# A nanobody against a DUF302 domain protein

The nanobody in this study covers a stretch of β-strand, with its neighboring loops and helices, on a DUF302 domain-containing protein from *Blautia*. The structures are predictions, and each verdict on binding is computed from them rather than measured.

Target sequence: MREKKIPVFAKFDHAKNAKEAGLTLRPTTVVVFGAPKVGTELMQEDQSISLELPLRISIWENETGSTWLAFPRMGRLAERYGLGQHPVTGKMQALLEELVRKAGSIYS

Starting nanobody: QVQLVESGGGLVQTGDSLRLSCAASGRTFSTYNAGWFRQAPGKERELVAAISNNGVVFYYADFAKGRFTISRDNAKNMLYLRMSSLKPEDTAVYYCAATRSPRTSDLASKYDYWGQGTQVTVSS

This is the structural model for those sequences.
């Protein structure tokens, strides 16, 4: 992600936070990052989509030690805001596909 | 219950791409977590990639990261595996698998429904 100049806005270490609260959680991290040019185009149409931005990935280790990830499908989220047919939706879908590929590659 | 049928396998050369498809029938596929497994001769089945029923939770094996992409189309009851930069080591029978378990899993024993498999052969 840094190699493509996508800024990382925040990182949340849920396992560390759980430990500080006296609880145990297997490694679980959320990374918040953005593509401001694409996100701004959507927010110009409907500012309420800002609830879904910037993009984020959740990454964790399961009970067998395997690494799993999750992130929202922004194309579907755009549809929820009535923006599924907006010209920017194709750009957002392409960005989501790129982020899926890079997230799987980066955290290996 | 759900029935799964894979397609899209074949003989390809190193560096080629293939797209595997899995057609689901019997029940609405959107209630199932799903994955692609592969099995080479003399080896155990191994998870290649997995995707949750709503399409937001993913697993990729180390050998698949950066080369393979799992996706699903719940409206069409389809699961896909796009494979690029194929290597001879990717030669295997590829299986589509599904489960109603509330969690996606990397263990084959957690998947209740399986296709017959499709052969992928990558020549050097």
């Amino acid at each position: 992600m840094r190699e493509k100049k996508i800024p990382v806005f925040a990182k949340f270490d849920h396992a560390k936070n759980a430990k500080e609260a006296g609880l145990t959680l297997r490694p679980t991290t959320v990374v918040v990052f953005g593509a401001p040019k694409v996100g701004t185009e959507l927010m110009q149409e409907d500012q309420s989509i800002s609830l879904e931005l910037p993009l984020r990935i959740s990454i964790w280790e399961n009970e067998t030690g395997s690494t799993w990830l999750a992130f929202p499908r922004m194309g579907r989220l755009a549809e929820r805001y009535g923006l599924g047919q907006h010209p920017v939706t194709g750009k957002m879908q392409a960005l989501l596909e790129e982020l899926v590929r890079k997230a799987g590659s980066i955290y290996s | 219950q759900v029935q799964l049928v894979e397609s899209g396998g074949g003989l390809v050369q190193t560096g080629d791409s293939l797209r595997l498809s899995c057609a689901a029938s019997g029940r609405t596929f959107s209630t199932y977590n799903a994955g692609w497994f592969r099995q080479a001769p003399g080896k155990e089945r191994e998870l290649v990639a997995a995707i949750s029923n709503n399409g937001v939770v993913f697993y990729y094996a180390d050998f698949a990261k950066g080369r393979f992409t799992i996706s699903r189309d719940n409206a069409k009851n389809m699961l896909y595996l796009r494979m690029s930069s194929l290597k001879p080591e990717d030669t295997a029978v590829y299986y589509c698998a599904a489960t109603r378990s509330p969690r996606t899993s990397d263990l084959a024993s957690k998947y209740d429904y399986w296709g017959q498999g499709t052969q992928v052969t990558v020549s050097s």

Numbering is sequential along each chain and follows no antibody convention. All replacements are in the nanobody, and each candidate is compared with the parent sequence, the best design so far.

## The CDR2 strand

At the outset, the nanobody's CDR2 runs along the target, making backbone hydrogen bonds from Val56 to target Phe71 and from Phe58 to target Leu69. CDR3 lies by target Thr64, Ser66 and Trp68.

The first candidate, F58L with Y59G, scores far below the parent sequence. Phe58 packs against target Leu69 and Phe71, and Tyr59 against target Ser66 and Trp68. Removing both rings plausibly strips away much of the buried surface, but the candidate has no reliable predicted placement.

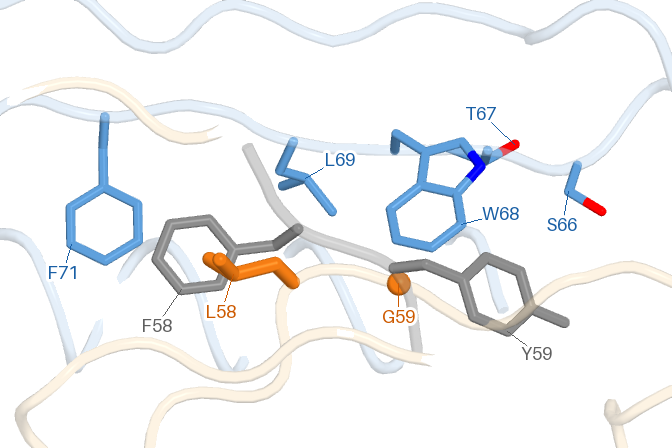
F58L and Y59G near target Ser66, Trp68, Leu69 and Phe71, with old side chains in gray, new ones in orange and target residues in blue. In every panel, a dashed line is a polar contact in that particular model; the discussion ignores those that don't recur across predictions.

The combination V56M, F58M, T104V and S105F is disfavored by the calculation. It alters the CDR2 residues that pair with the target backbone, along with CDR3 residues beside target Trp68. The modelled complex is too uncertain to show which change matters.

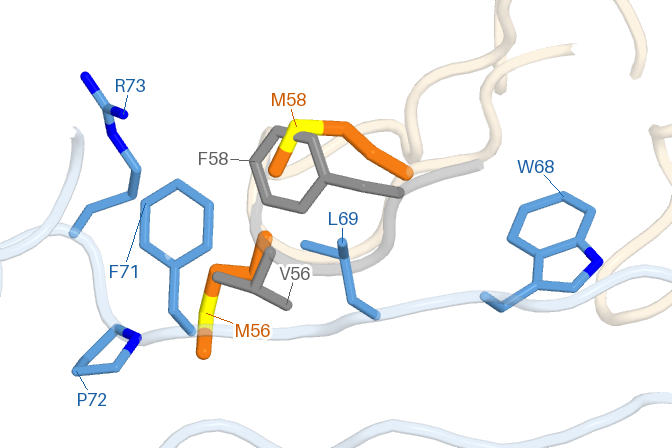
F58M and V56M near target Trp68, Leu69, Phe71, Pro72 and Arg73.

Together, V56K, V57W, F58M and Y59V score far below the parent. Lysine brings positive charge toward target Arg73, and tryptophan may crowd the place where Val57 meets target Trp60 and Trp68. Without a dependable docking position, both ideas remain conjecture.

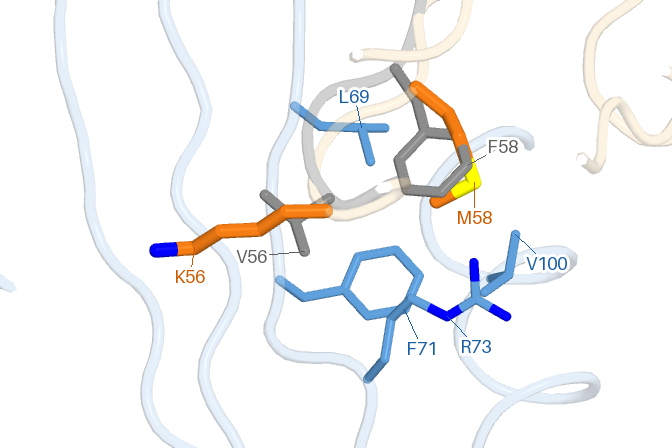
F58M and V56K, with the variant laid onto the parent's pose, near target Leu69, Phe71 and Arg73.

The calculation strongly disfavors G55K, F58Y, Y59R and S105T as a set. Gly55 lies at the edge of target Arg73, which could repel a lysine, and arginine exchanges the Tyr59 ring for another positive charge. The binding geometry is again unresolved, and the starting sequence remains the parent.

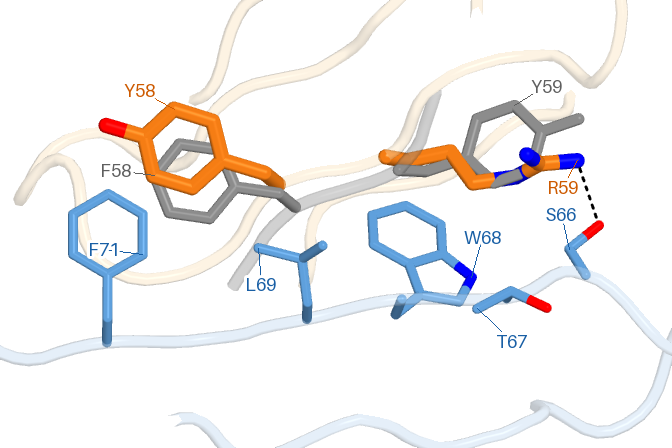
F58Y and Y59R near target Ser66, Trp68, Leu69 and Phe71.

## Around Arg73 and the target's Glu63–Thr64 loop

V56E alone scores above the parent. Like valine, glutamate pairs its backbone with target Phe71 and rests on Arg73. It also packs against target Phe71 and Pro72 and hydrogen-bonds to the Arg73 backbone. Its longer reach and polar tip seem to outweigh the loss of packing between the nanobody's Phe58 and target Leu69. V56E is carried forward.

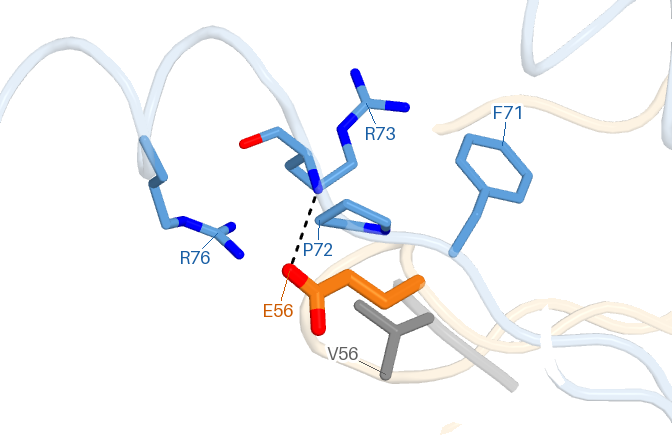
V56E near target Phe71, Pro72, Arg73 and Arg76.

Adding G55D and T104P is favored by the calculation. Where glycine only grazes target Arg73, Asp55 packs against it, makes a backbone hydrogen bond to it, and forms salt bridges with target Arg73 and Arg76. The nanobody's Glu56 now pairs with that Arg76 too. In CDR3, Pro104 settles on target Trp68, which threonine only brushes in the parent, and Asp106 gains a hydrogen bond to target Asn62. Charge pairing and proline's ring may both contribute, and both replacements join the parent sequence.

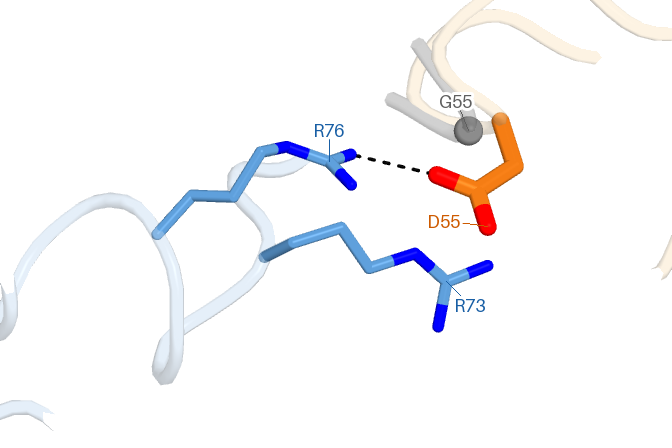
G55D beside target Arg73 and Arg76.

The candidate with A34M, S105T, L107Y and A108E scores above this parent. Leu107 only skims target Thr64, whereas Tyr107 packs against it and hydrogen-bonds to target Glu63, suiting a polar loop. Nanobody positions 34 and 108 make no lasting target contact before or after, and 105 stays at the fringe of target Trp68. Tyrosine offers the most visible explanation, although its effect is not isolated. All four replacements are kept.

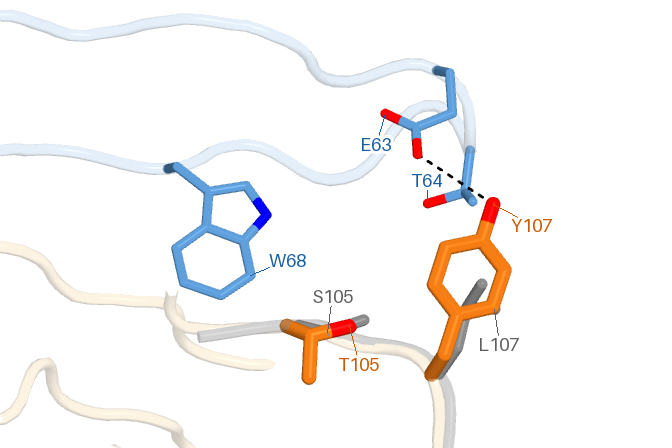
L107Y and S105T near target Glu63, Thr64 and Trp68.

## Positions 55 to 58 and their neighbors

D55E with F58L is strongly disfavored. Glu55 keeps a salt bridge to target Arg76 but loses aspartate's hold on Arg73. Leu58 preserves the backbone bond to target Leu69, yet packs only on Phe71, and the nanobody's Tyr107 loses its bond to target Glu63. Keeping an acid and a hydrophobic residue at these positions is evidently not enough.

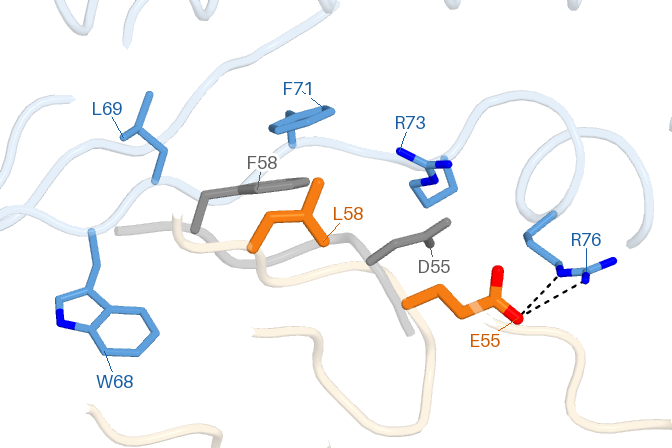
F58L and D55E near target Trp68, Leu69, Phe71, Arg73 and Arg76.

The reversion E56V scores far below the parent. Valine packs on target Ala70 and Phe71 but gives up glutamate's hydrogen bonds and its salt bridge to target Arg76. Neighboring Asn54 and Asp55 also lose their bonds to target Arg76 and Arg73, respectively, suggesting that Glu56 helps position this whole part of CDR2.

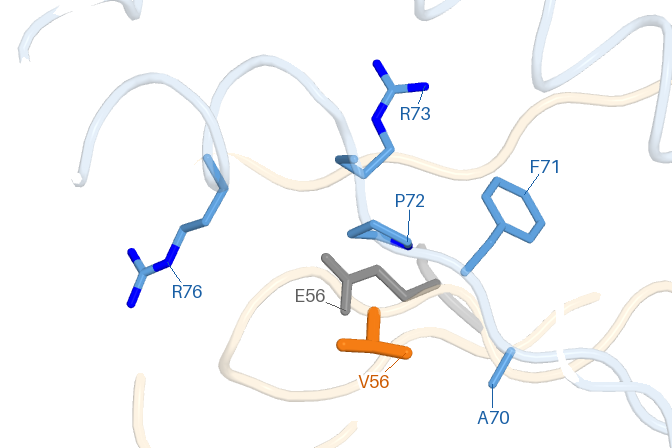
E56V near target Ala70, Phe71, Pro72, Arg73 and Arg76.

Pairing E56V with P104V is also heavily disfavored. This time Val56 keeps the backbone bond to target Phe71, but glutamate's contacts with target Pro72, Arg73 and Arg76 are still gone. Val104 packs on target Trp68 as proline does. Since E56V alone causes a large drop, little can be concluded about position 104.

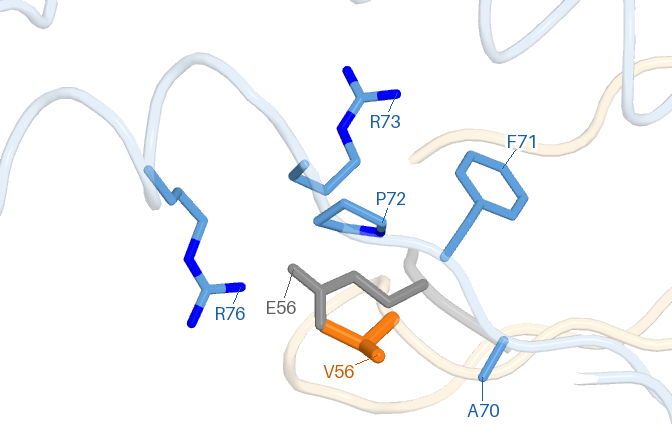
E56V beside target Ala70, Phe71, Pro72, Arg73 and Arg76.

A candidate carrying D55G, V57A, P102T and Y107L scores below the parent. Gly55 cannot form salt bridges to the target arginines, Ala57 only brushes target Trp60 and Trp68, and Leu107 keeps the packing on target Thr64 without the bond to Glu63. Position 102 has no persistent target contact either way. The losses are too scattered to assign the result to one replacement.

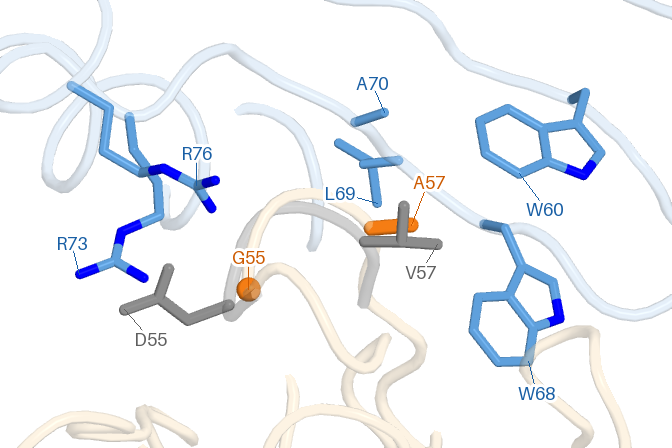
V57A and D55G near target Trp60, Trp68, Arg73 and Arg76.

N54T, D55E, F58Y and Y107L together score about level with the parent, which is retained. Thr54 preserves the backbone hydrogen bond to target Arg76, and Tyr58 keeps the backbone bond to target Leu69 and the packing on Phe71. Glu55, however, lacks aspartate's salt bridges, and Leu107 lacks the bond to target Glu63, so the contacts do not explain the tie. Because Glu55 is tolerated here, Leu58 becomes the likelier cause of the drop with D55E and F58L.

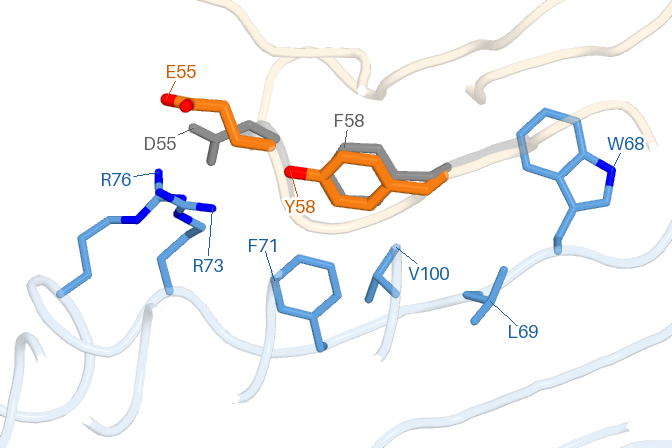
F58Y and D55E near target Leu69, Phe71, Arg73 and Arg76.

## The surface around Trp68 and Leu69

The set A50I, F58M, T105S and D106G falls far below the parent. Isoleucine adds bulk where Ala50 already meets target Trp68, and methionine removes the ring at 58. Glycine lacks the carboxylate with which Asp106 can hydrogen-bond to target Asn62, Thr64 and Ser66. Any of these could matter, as the prediction finds no trustworthy arrangement of the complex.

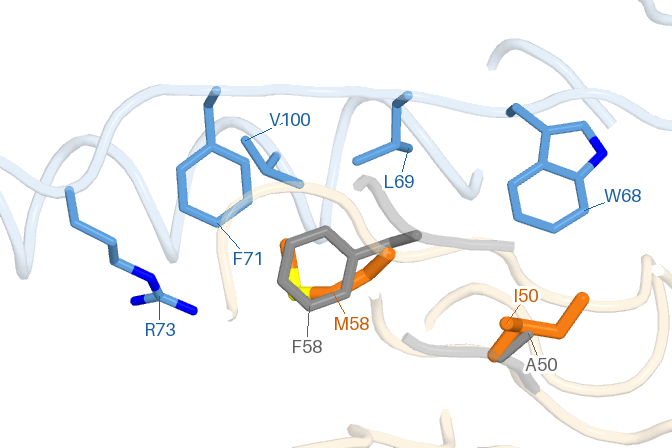
F58M and A50I, with the variant laid onto the parent's pose, near target Trp68, Leu69 and Phe71.

On its own, F58N is strongly disfavored by the calculation. Asn58 makes its backbone bond to target Phe71 instead of Leu69 and packs against target Phe71 and Arg73. The nanobody's Glu56 loses its bond to the target Arg73 backbone and its salt bridge to Arg76. The switch of partners suggests that a large nonpolar ring helps hold the strands in register.

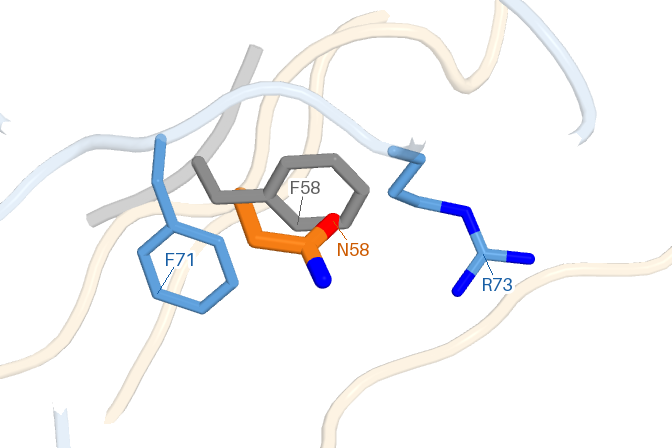
F58N, with the parent laid onto the new pose, near target Phe71 and Arg73.

V57A alone scores below the parent. Valine packs against target Trp60 and Trp68, while alanine makes only glancing contact with target Trp60, Leu69 and Ala70. The nanobody's Phe58 also loses its packing on target Leu69, and Asp106 its packing on target Trp68. Valine's branched side chain probably fills a space that a methyl group cannot.

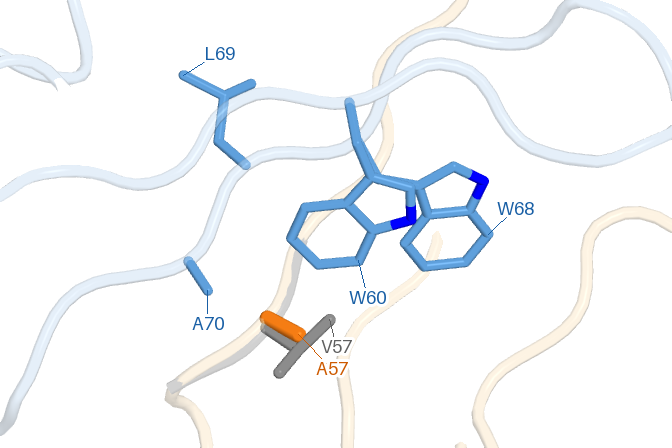
V57A near target Trp60, Trp68, Leu69 and Ala70.

Y59G combined with P104A scores far below the parent. Both Tyr59 and Pro104 rest on target Trp68, but Gly59 merely grazes it and Ala104 has no lasting target contact. The nanobody shifts, bringing its Leu47 onto target Trp68 and moving the Glu56 backbone bond from target Phe71 to Arg73. The rings may jointly fix the nanobody's position, though their separate roles are untested.

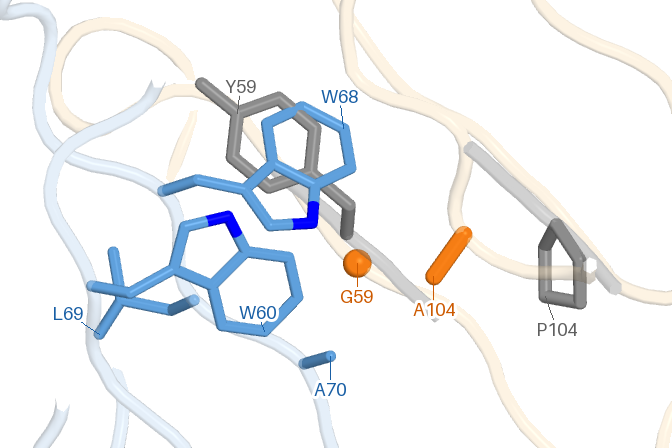
Y59G and P104A, with the parent laid onto the new pose, near target Trp60, Trp68, Leu69 and Ala70.

## The whole interface

The best design carries A34M, G55D, V56E, T104P, S105T, L107Y and A108E. It scores far above the starting nanobody, and its interface is predicted with confidence.

Final nanobody: QVQLVESGGGLVQTGDSLRLSCAASGRTFSTYNMGWFRQAPGKERELVAAISNNDEVFYYADFAKGRFTISRDNAKNMLYLRMSSLKPEDTAVYYCAATRSPRPTDYESKYDYWGQGTQVTVSS

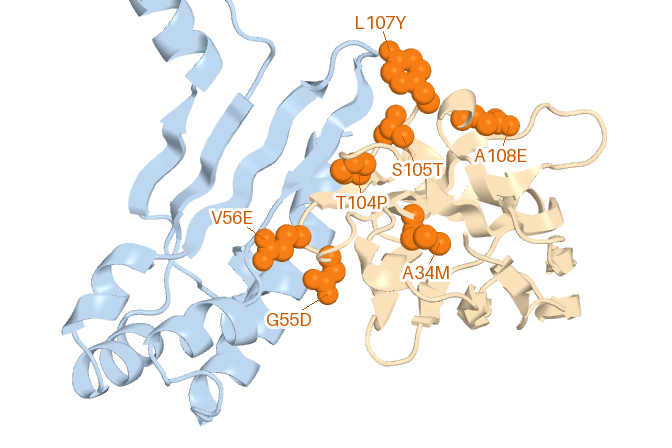
The final complex, with the target in pale blue, the nanobody in pale orange and side chains that differ from the start as orange spheres.

The predictions favor a CDR2 whose backbone pairs with target Leu69 and Phe71, supported by an aromatic residue at nanobody position 58: phenylalanine, or tyrosine in one tolerated combination. Beside target Arg73 and Arg76 they favor acids, most clearly Glu56, with weaker evidence for Asp55. Around target Trp60 and Trp68 they favor close packing from Val57 and, judging from combined replacements, Tyr59 and Pro104. The target's polar stretch from Asn62 to Ser66 is met by hydrogen-bonding side chains, Asp106 and Tyr107, though neither is tested alone.

The clearest replacements to avoid are valine at 56, alanine at 57 and asparagine at 58. Every candidate that loses the ring at 58 or 59, or places lysine at 55 or 56, is also disfavored, although most of that evidence comes from several changes made at once.